# Editing a nanobody against Fis

The target was Fis, a DNA-binding protein from Shewanella baltica.

Target sequence: MFDQTTNTEVHQLTVGKIETANGTIKPQLLRDAVKRAVTNFFAQLDGQEAQEVYEMVLSEVEAPLLDIIMQHTRGNQTRAANMLGINRGTLRKKLKKYGMN

Starting nanobody (VHH): QLQLVETGGGLVKPGGSLRLSCVVSGFTSSVYPMAWVRQAPGKELEWVSTIFVPSGVAYYEDSVRGRFTISTDNAKNTLYLQMSSLKPEDTAVYYCARVRGLAFNSVEGMDPWGQGTQVTVSS

The two are predicted to dock like this:
Amino acid sequence: MFDQTTNTEVHQLTVGKIETANGTIKPQLLRDAVKRAVTNFFAQLDGQEAQEVYEMVLSEVEAPLLDIIMQHTRGNQTRAANMLGINRGTLRKKLKKYGMN
Amino acid sequence: QLQLVETGGGLVKPGGSLRLSCVVSGFTSSVYPMAWVRQAPGKELEWVSTIFVPSGVAYYEDSVRGRFTISTDNAKNTLYLQMSSLKPEDTAVYYCARVRGLAFNSVEGMDPWGQGTQVTVSS
């Protein structure tokens, strides 16, 4: 019997901490927050049809990401594009999409 | 500075129609989902409707579906609520608010808010 408990921690994006029912404080992962937000979205529909969900969820991540990166680069679109790993034309289109131009 | 100003309220008879407006400044309504929320005398805030942009997808509280229509005019940075087949129970102060995220009917997640416009449905 050789069940190795890995102690290698994978670095993951967190969105703060959450208090559990027994008072324990744990990090809240971005991926779990997205799952929870989408789950809650479907619970709100009350029989109405979900539409444009991909764009709704994508924009909730893209807009704040671009906002912070543009602040970090002080508006330098070339540096921002390099930091994001996308070309400048793509960045410019996304900035226009969110009214950040 | 973010500002939301509601207008268009008034006294209307049951079965009547009314159109509310909300002028937005300090941010564009074309980027953020927007909502109408109402508060009847002595009652809690009640979500009425939310519109997502630019898609125009709209969601409604059950009691107003088929009677109310939410819309936007991006050129005027203005949100509208067209109300028809009005009932006495629609009497309330109506607020517009910016929706934050996907919780489109959660009043607690909305910020900023307007000051409201009174709608009274009475004989």

The site comprised helical surfaces around target Phe41, Gln44 and Met56, the loop between them, and Tyr98 near the C-terminus. Numbering is sequential along each chain, not by an antibody scheme. All structures and outcomes came from comparing computed predictions, not from measurement. Each trial edited the parent, meaning the best binder so far.

## Trial 1

A103L and F104T changed CDR3. Ala103 grazed target Gln44, while Phe104 packed against target Phe41, Gln44 and Leu45. Given these edits, the model expected greatly diminished binding, and neither was kept.

No reliable pose emerged. Threonine probably could not cover the hydrophobic patch as the ring had, though Leu103 may also have contributed.

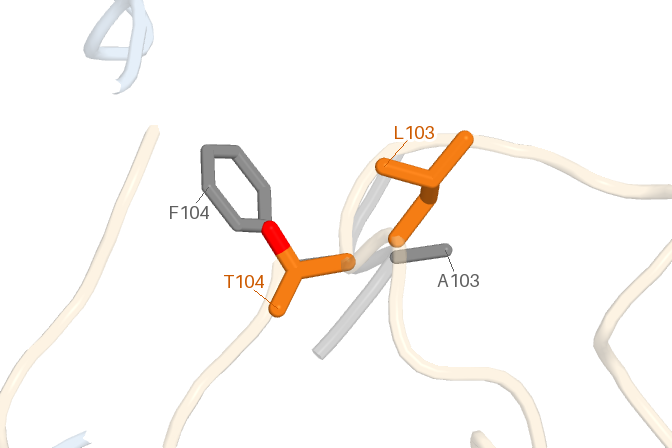
F104T and A103L, with the old binder overlaid on the new pose: old side chains are gray, new ones orange, and target residues, when near enough to draw, blue. These views use one predicted model apiece and draw its polar contacts as dashes; the text counts only contacts that most of the models share.

## Trial 2

A103S and N105H replaced two neighbors of target Gln44, which Ala103 brushed and Asn105 held by packing and a backbone hydrogen bond. The pair seemed unfavorable to predicted binding and was dropped.

Ser103 still only brushed Gln44, and His105 added a bond to its backbone, so the contacts did not explain the decline.

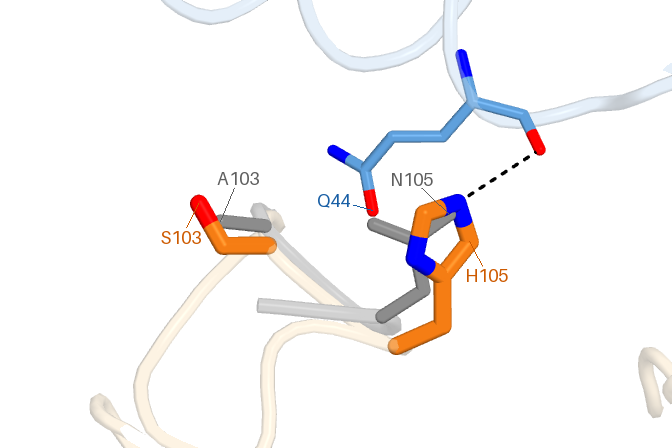
N105H and A103S beside target Gln44.

## Trial 3

P33R, V57I and A103G spanned all three CDRs. Pro33 had no steady contact, Val57 lay against target Gln51, Glu52 and Met56, and Ala103 grazed target Gln44. When these went in, predicted affinity rose, giving a new parent.

Arg33 reached target Met56 and formed a salt bridge with Glu60, Ile57 lost Met56, and Gly103 made only glancing contacts. CDR1 also gained bonds to the backbone of target Lys97 and Gly99. Filling the space at binder position 33 plausibly helped, but no edit was isolated.

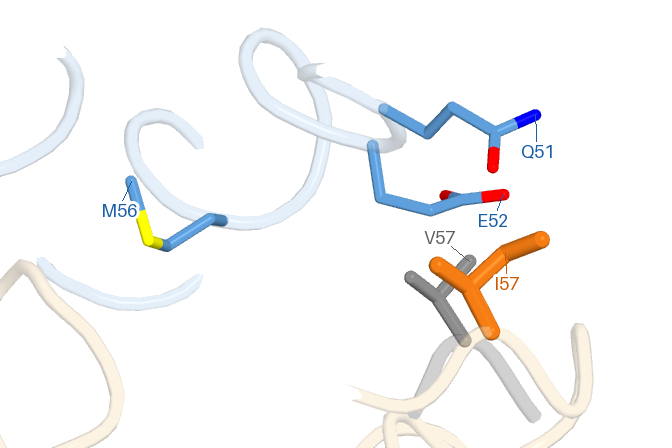
V57I with target Gln51, Glu52 and Met56.

## Trial 4

R33W, G103S and N105S came next. Arg33 had engaged target Met56 and Glu60, Gly103 had skimmed target Phe41 and Met56, and Asn105 had bonded to target Gln44. The prediction for this binder was better binding, and it became the parent.

Trp33 kept Met56 without the salt bridge, Ser103 hydrogen-bonded to target Asn40, and Ser105 held Gln44 through both backbone and side chain. Small hydroxyl groups may have suited these two amides.

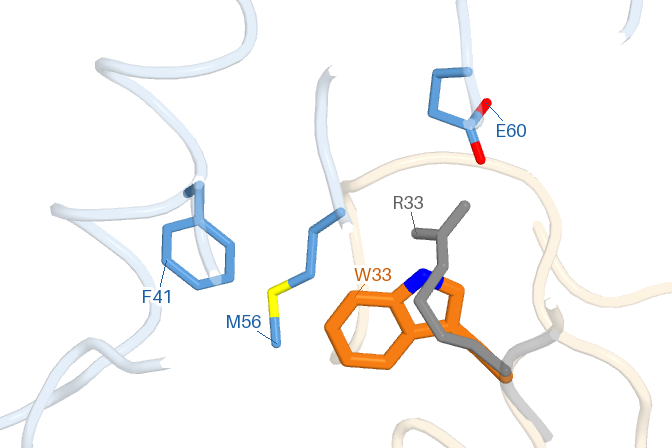
R33W with target Phe41, Met56 and Glu60.

## Trial 5

S30G, V31I and S55F altered CDR1 and CDR2. Ser30 had bonded to the backbone of target Lys97, Val31 had touched target Ser59, Lys97 and Tyr98, and Ser55 had met target Glu52. Given these edits, expected binding was essentially unaltered, so the parent stayed.

Phe55 added target Glu55, but Gly30 lost its bonds and Ile31 lost Ser59. Gains and losses perhaps canceled.

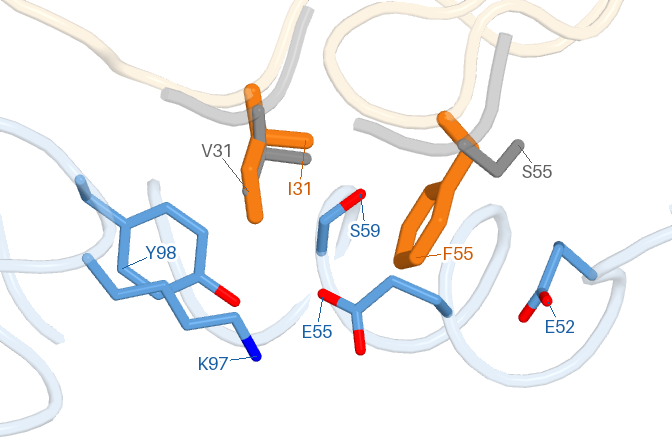
V31I and S55F with target Glu52, Glu55, Ser59, Lys97 and Tyr98.

## Trial 6

Y59N and F104T replaced two rings resting on target Phe41 and Leu45. Tyr59 had also bonded to the backbone of target Glu49. In the parent, these edits appeared highly unfavorable to modelled binding and were discarded.

The binder could not be placed with confidence. Short polar side chains probably left too little nonpolar surface to cover that patch.

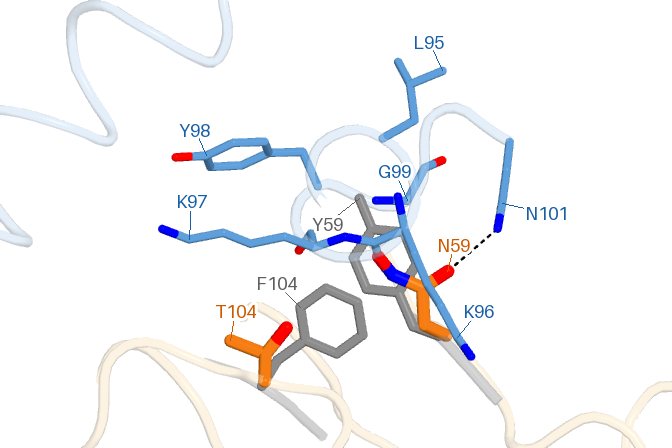
Y59N and F104T, with the old binder overlaid on the new pose, near target Lys96, Lys97 and Tyr98.

## Trial 7

I57T, S103L and S105N changed residues that had contacted target Gln51, Asn40 and Gln44, respectively. When they were introduced, predicted affinity fell sharply, and the parent remained.

Thr57 bonded to Gln51 and Asn105 to Gln44, but Leu103 hardly reached Asn40. Binder Tyr59 and Arg65 lost their polar links to target Glu49 and Asp46, suggesting a looser fit along the target loop.

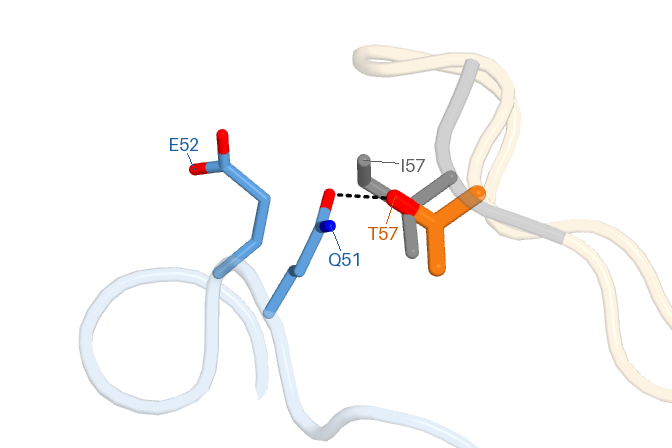
I57T beside target Gln51 and Glu52.

## Trial 8

S29N and F52M replaced a serine lying against target Tyr98 and a ring spanning target Glu52, Glu55 and Met56. The computed verdict was much worse binding, so neither was carried forward.

Met52 found no stable partner, Asn29 only grazed target Ala63 and Tyr98, and CDR1 lost bonds to the target backbone. A flexible methionine may have been a poor substitute for a flat ring.

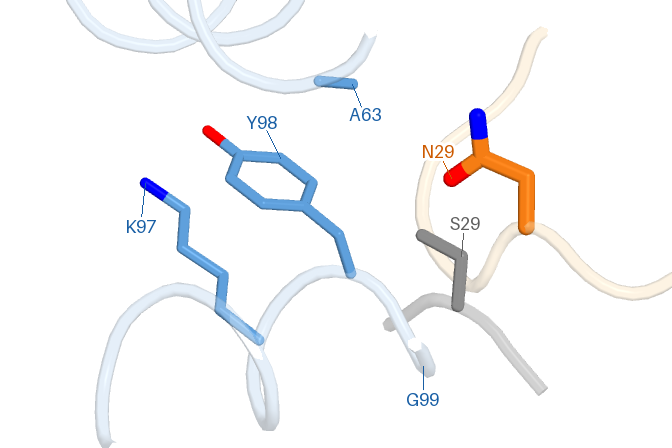
S29N with target Ala63, Lys97, Tyr98 and Gly99.

## Trial 9

W33R, F52W and M110F were combined. Trp33 had touched target Met56, Phe52 had covered target Glu52, Glu55 and Met56, and Met110 had no lasting contact. Given this set, the model expected much weaker binding, and the parent stood.

Trp52 kept the same partners, Arg33 met Met56 without a salt bridge, and Phe110 stayed off the target. Binder Arg65 lost target Asp46. The larger ring may have shifted the pose, but the contacts singled out no cause.

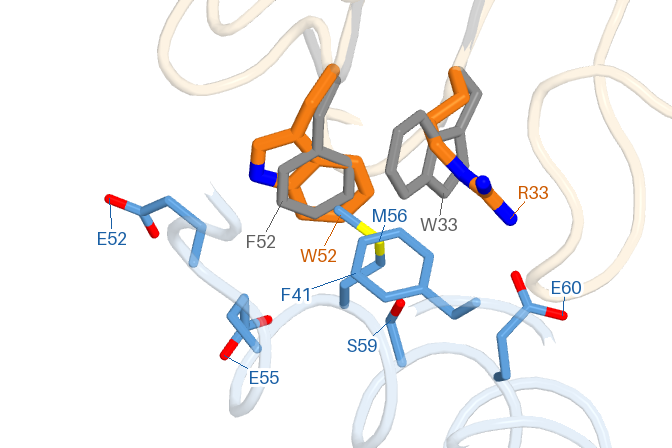
F52W and W33R with target Glu52, Glu55, Met56 and Glu60.

## Trial 10

F52L and I57V trimmed the ring over target Glu52, Glu55 and Met56 and the isoleucine against target Gln51. The pair seemed detrimental to predicted binding and was set aside.

Val57 added packing on Glu52, whereas Leu52 scarcely reached it and lost the other two. As with methionine, the missing aromatic face was the likelier cost.

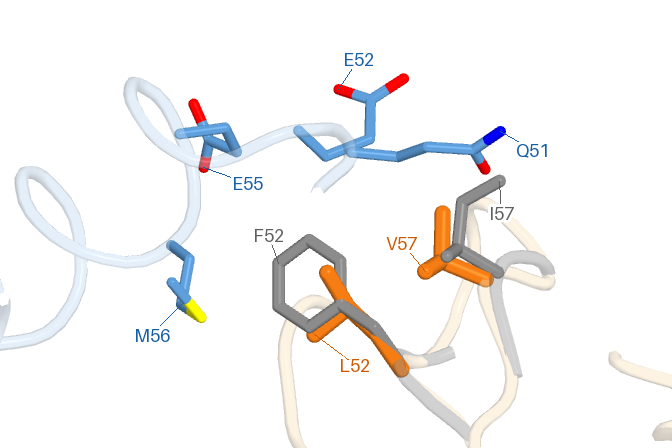
I57V and F52L with target Gln51, Glu52, Glu55 and Met56.

## Trial 11

S29L, I57H and G101Y altered each CDR. Ser29 had rested on target Tyr98 and Ile57 on target Gln51, while Gly101 had skimmed target Glu60. With all three in place, predicted affinity dropped steeply, and none was kept.

No dependable pose was available to explain this. Crowding from tyrosine in place of glycine was one possibility.

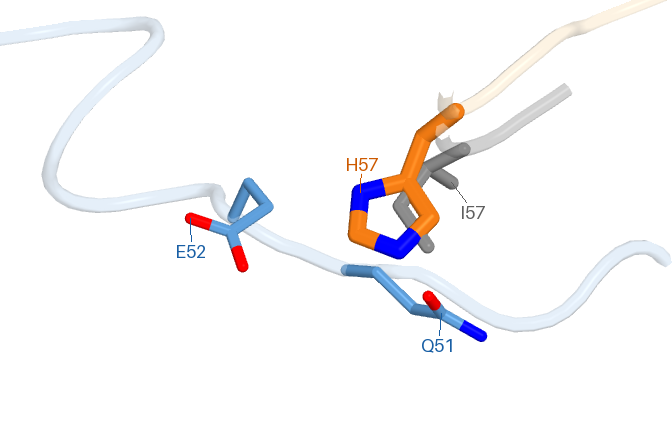
I57H, with the old binder's side chain also shown, near target Gln51 and Glu52.

## Trial 12

I57V and S103A shortened the residue packed against target Gln51 and removed the hydroxyl bonded to target Asn40. This binder was predicted to bind worse and did not replace the parent.

Val57 kept Gln51, but Ala103 merely brushed target Gln44. Losing Asn40 may have mattered, as may the lost links from binder Tyr59 and Arg65 to target Glu49 and Asp46.

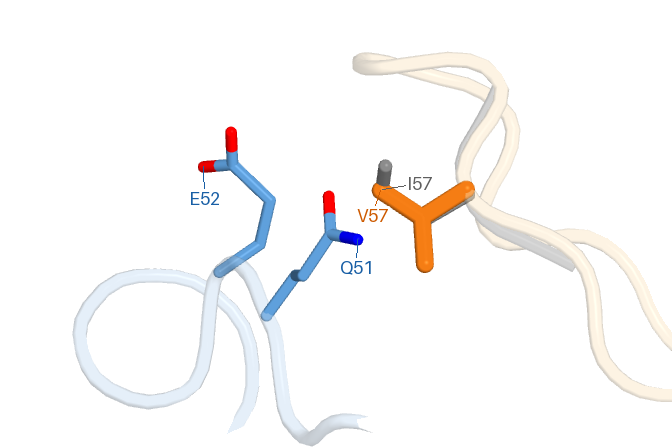
I57V beside target Gln51 and Glu52.

## Trial 13

W33F and I57V reduced the side chains resting on target Met56 and Gln51, respectively. Given both, the model expected slightly improved binding, and they were carried forward.

Phe33 kept Met56, while Val57 touched target Gln51, Glu52 and Met56. Valine had not reached Met56 alongside Trp33, so the smaller ring perhaps let CDR2 settle closer.

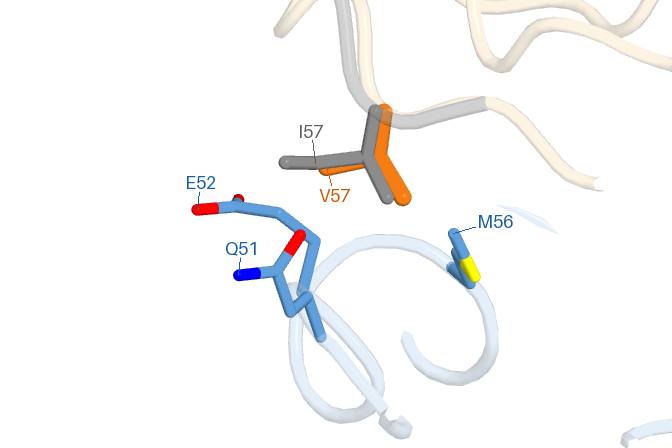
I57V with target Gln51, Glu52 and Met56.

## Trial 14

T28N, S103L and S106Y replaced three small polar residues. Thr28 had bonded to the backbone of target Gly99 and Ser103 to target Asn40, while Ser106 had grazed target Gln44. The set seemed inconsequential for predicted binding and was not adopted.

Asn28 and Tyr106 made only faint contacts. Leu103 packed against Asn40 and Gln44 this time, possibly offsetting the lost hydrogen bonds.

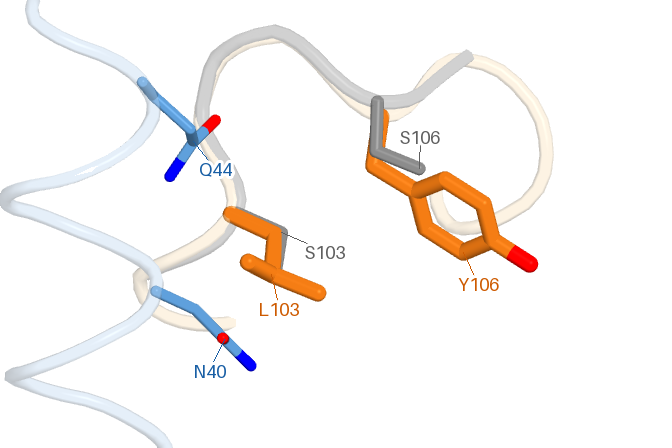
S103L and S106Y beside target Asn40 and Gln44.

## Trial 15

S29Y and S55K enlarged serines that had touched target Tyr98 and Glu52, respectively. When they went in, predicted affinity roughly held, and the parent stayed.

Tyr29 bonded to target Asp67 and packed against Met100, but CDR1 lost bonds to target Lys97 and Gly99, apparently an even trade. Lys55 touched Glu52 without forming a salt bridge.

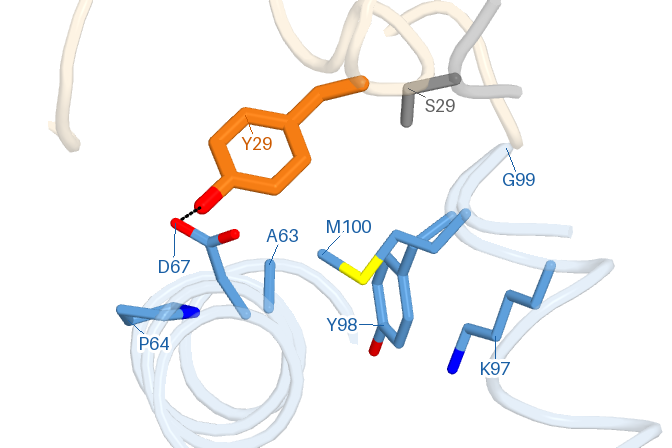
S29Y with target Asp67, Tyr98 and Met100.

## Trial 16

V57T, S103G and S106L changed CDR2 and CDR3. Val57 had lain against target Gln51, Glu52 and Met56, Ser103 had bonded to target Asn40, and Ser106 had brushed target Gln44. The computed assessment was far worse binding, and the edits were dropped.

The pose was too uncertain to read. Added polarity at binder position 57 and a more flexible CDR3 were both possible causes.

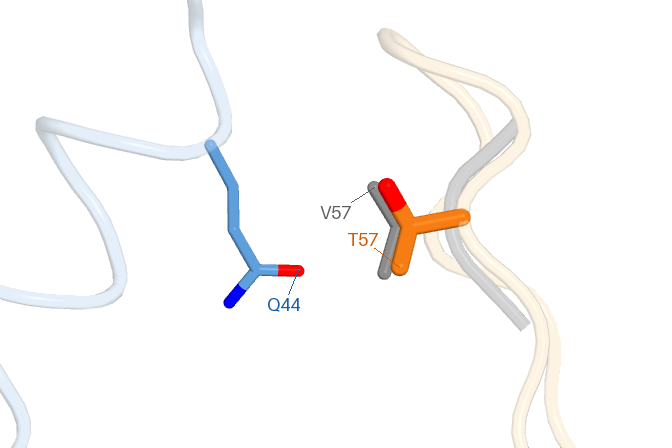
V57T, with the old binder overlaid on the new pose, near target Gln44.

## What the predictions favored

The best design came from trial 13: QLQLVETGGGLVKPGGSLRLSCVVSGFTSSVYFMAWVRQAPGKELEWVSTIFVPSGVAYYEDSVRGRFTISTDNAKNTLYLQMSSLKPEDTAVYYCARVRGLSFSSVEGMDPWGQGTQVTVSS

Its net edits were P33F, A103S and N105S. It was predicted to bind far better than the start, with moderate confidence in the interface.

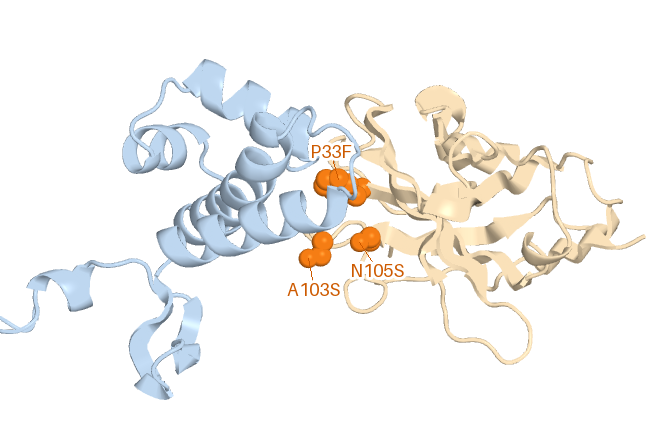
The final complex, with the target pale blue, the binder pale orange, and side chains that differ from the start as orange spheres.

The predictions favored an aromatic core: binder Tyr59 and Phe104 over target Phe41 and Leu45, and binder Phe33 and Phe52 around target Met56, supported by the binder's nonpolar Val57 and Leu102. Around it, they favored serines at binder positions 103 and 105, hydrogen-bonded to target Asn40 and Gln44, although leucine at 103 was tolerated in one combination. At the edges, binder Arg65 paired with target Asp46, and binder Thr28 and Ser30 held the target's C-terminal backbone.

Because edits came in groups, the cautions were inferences. The predictions argued against small polar residues at binder positions 59 and 104, against methionine, leucine or tryptophan at 52, and against threonine or histidine at 57.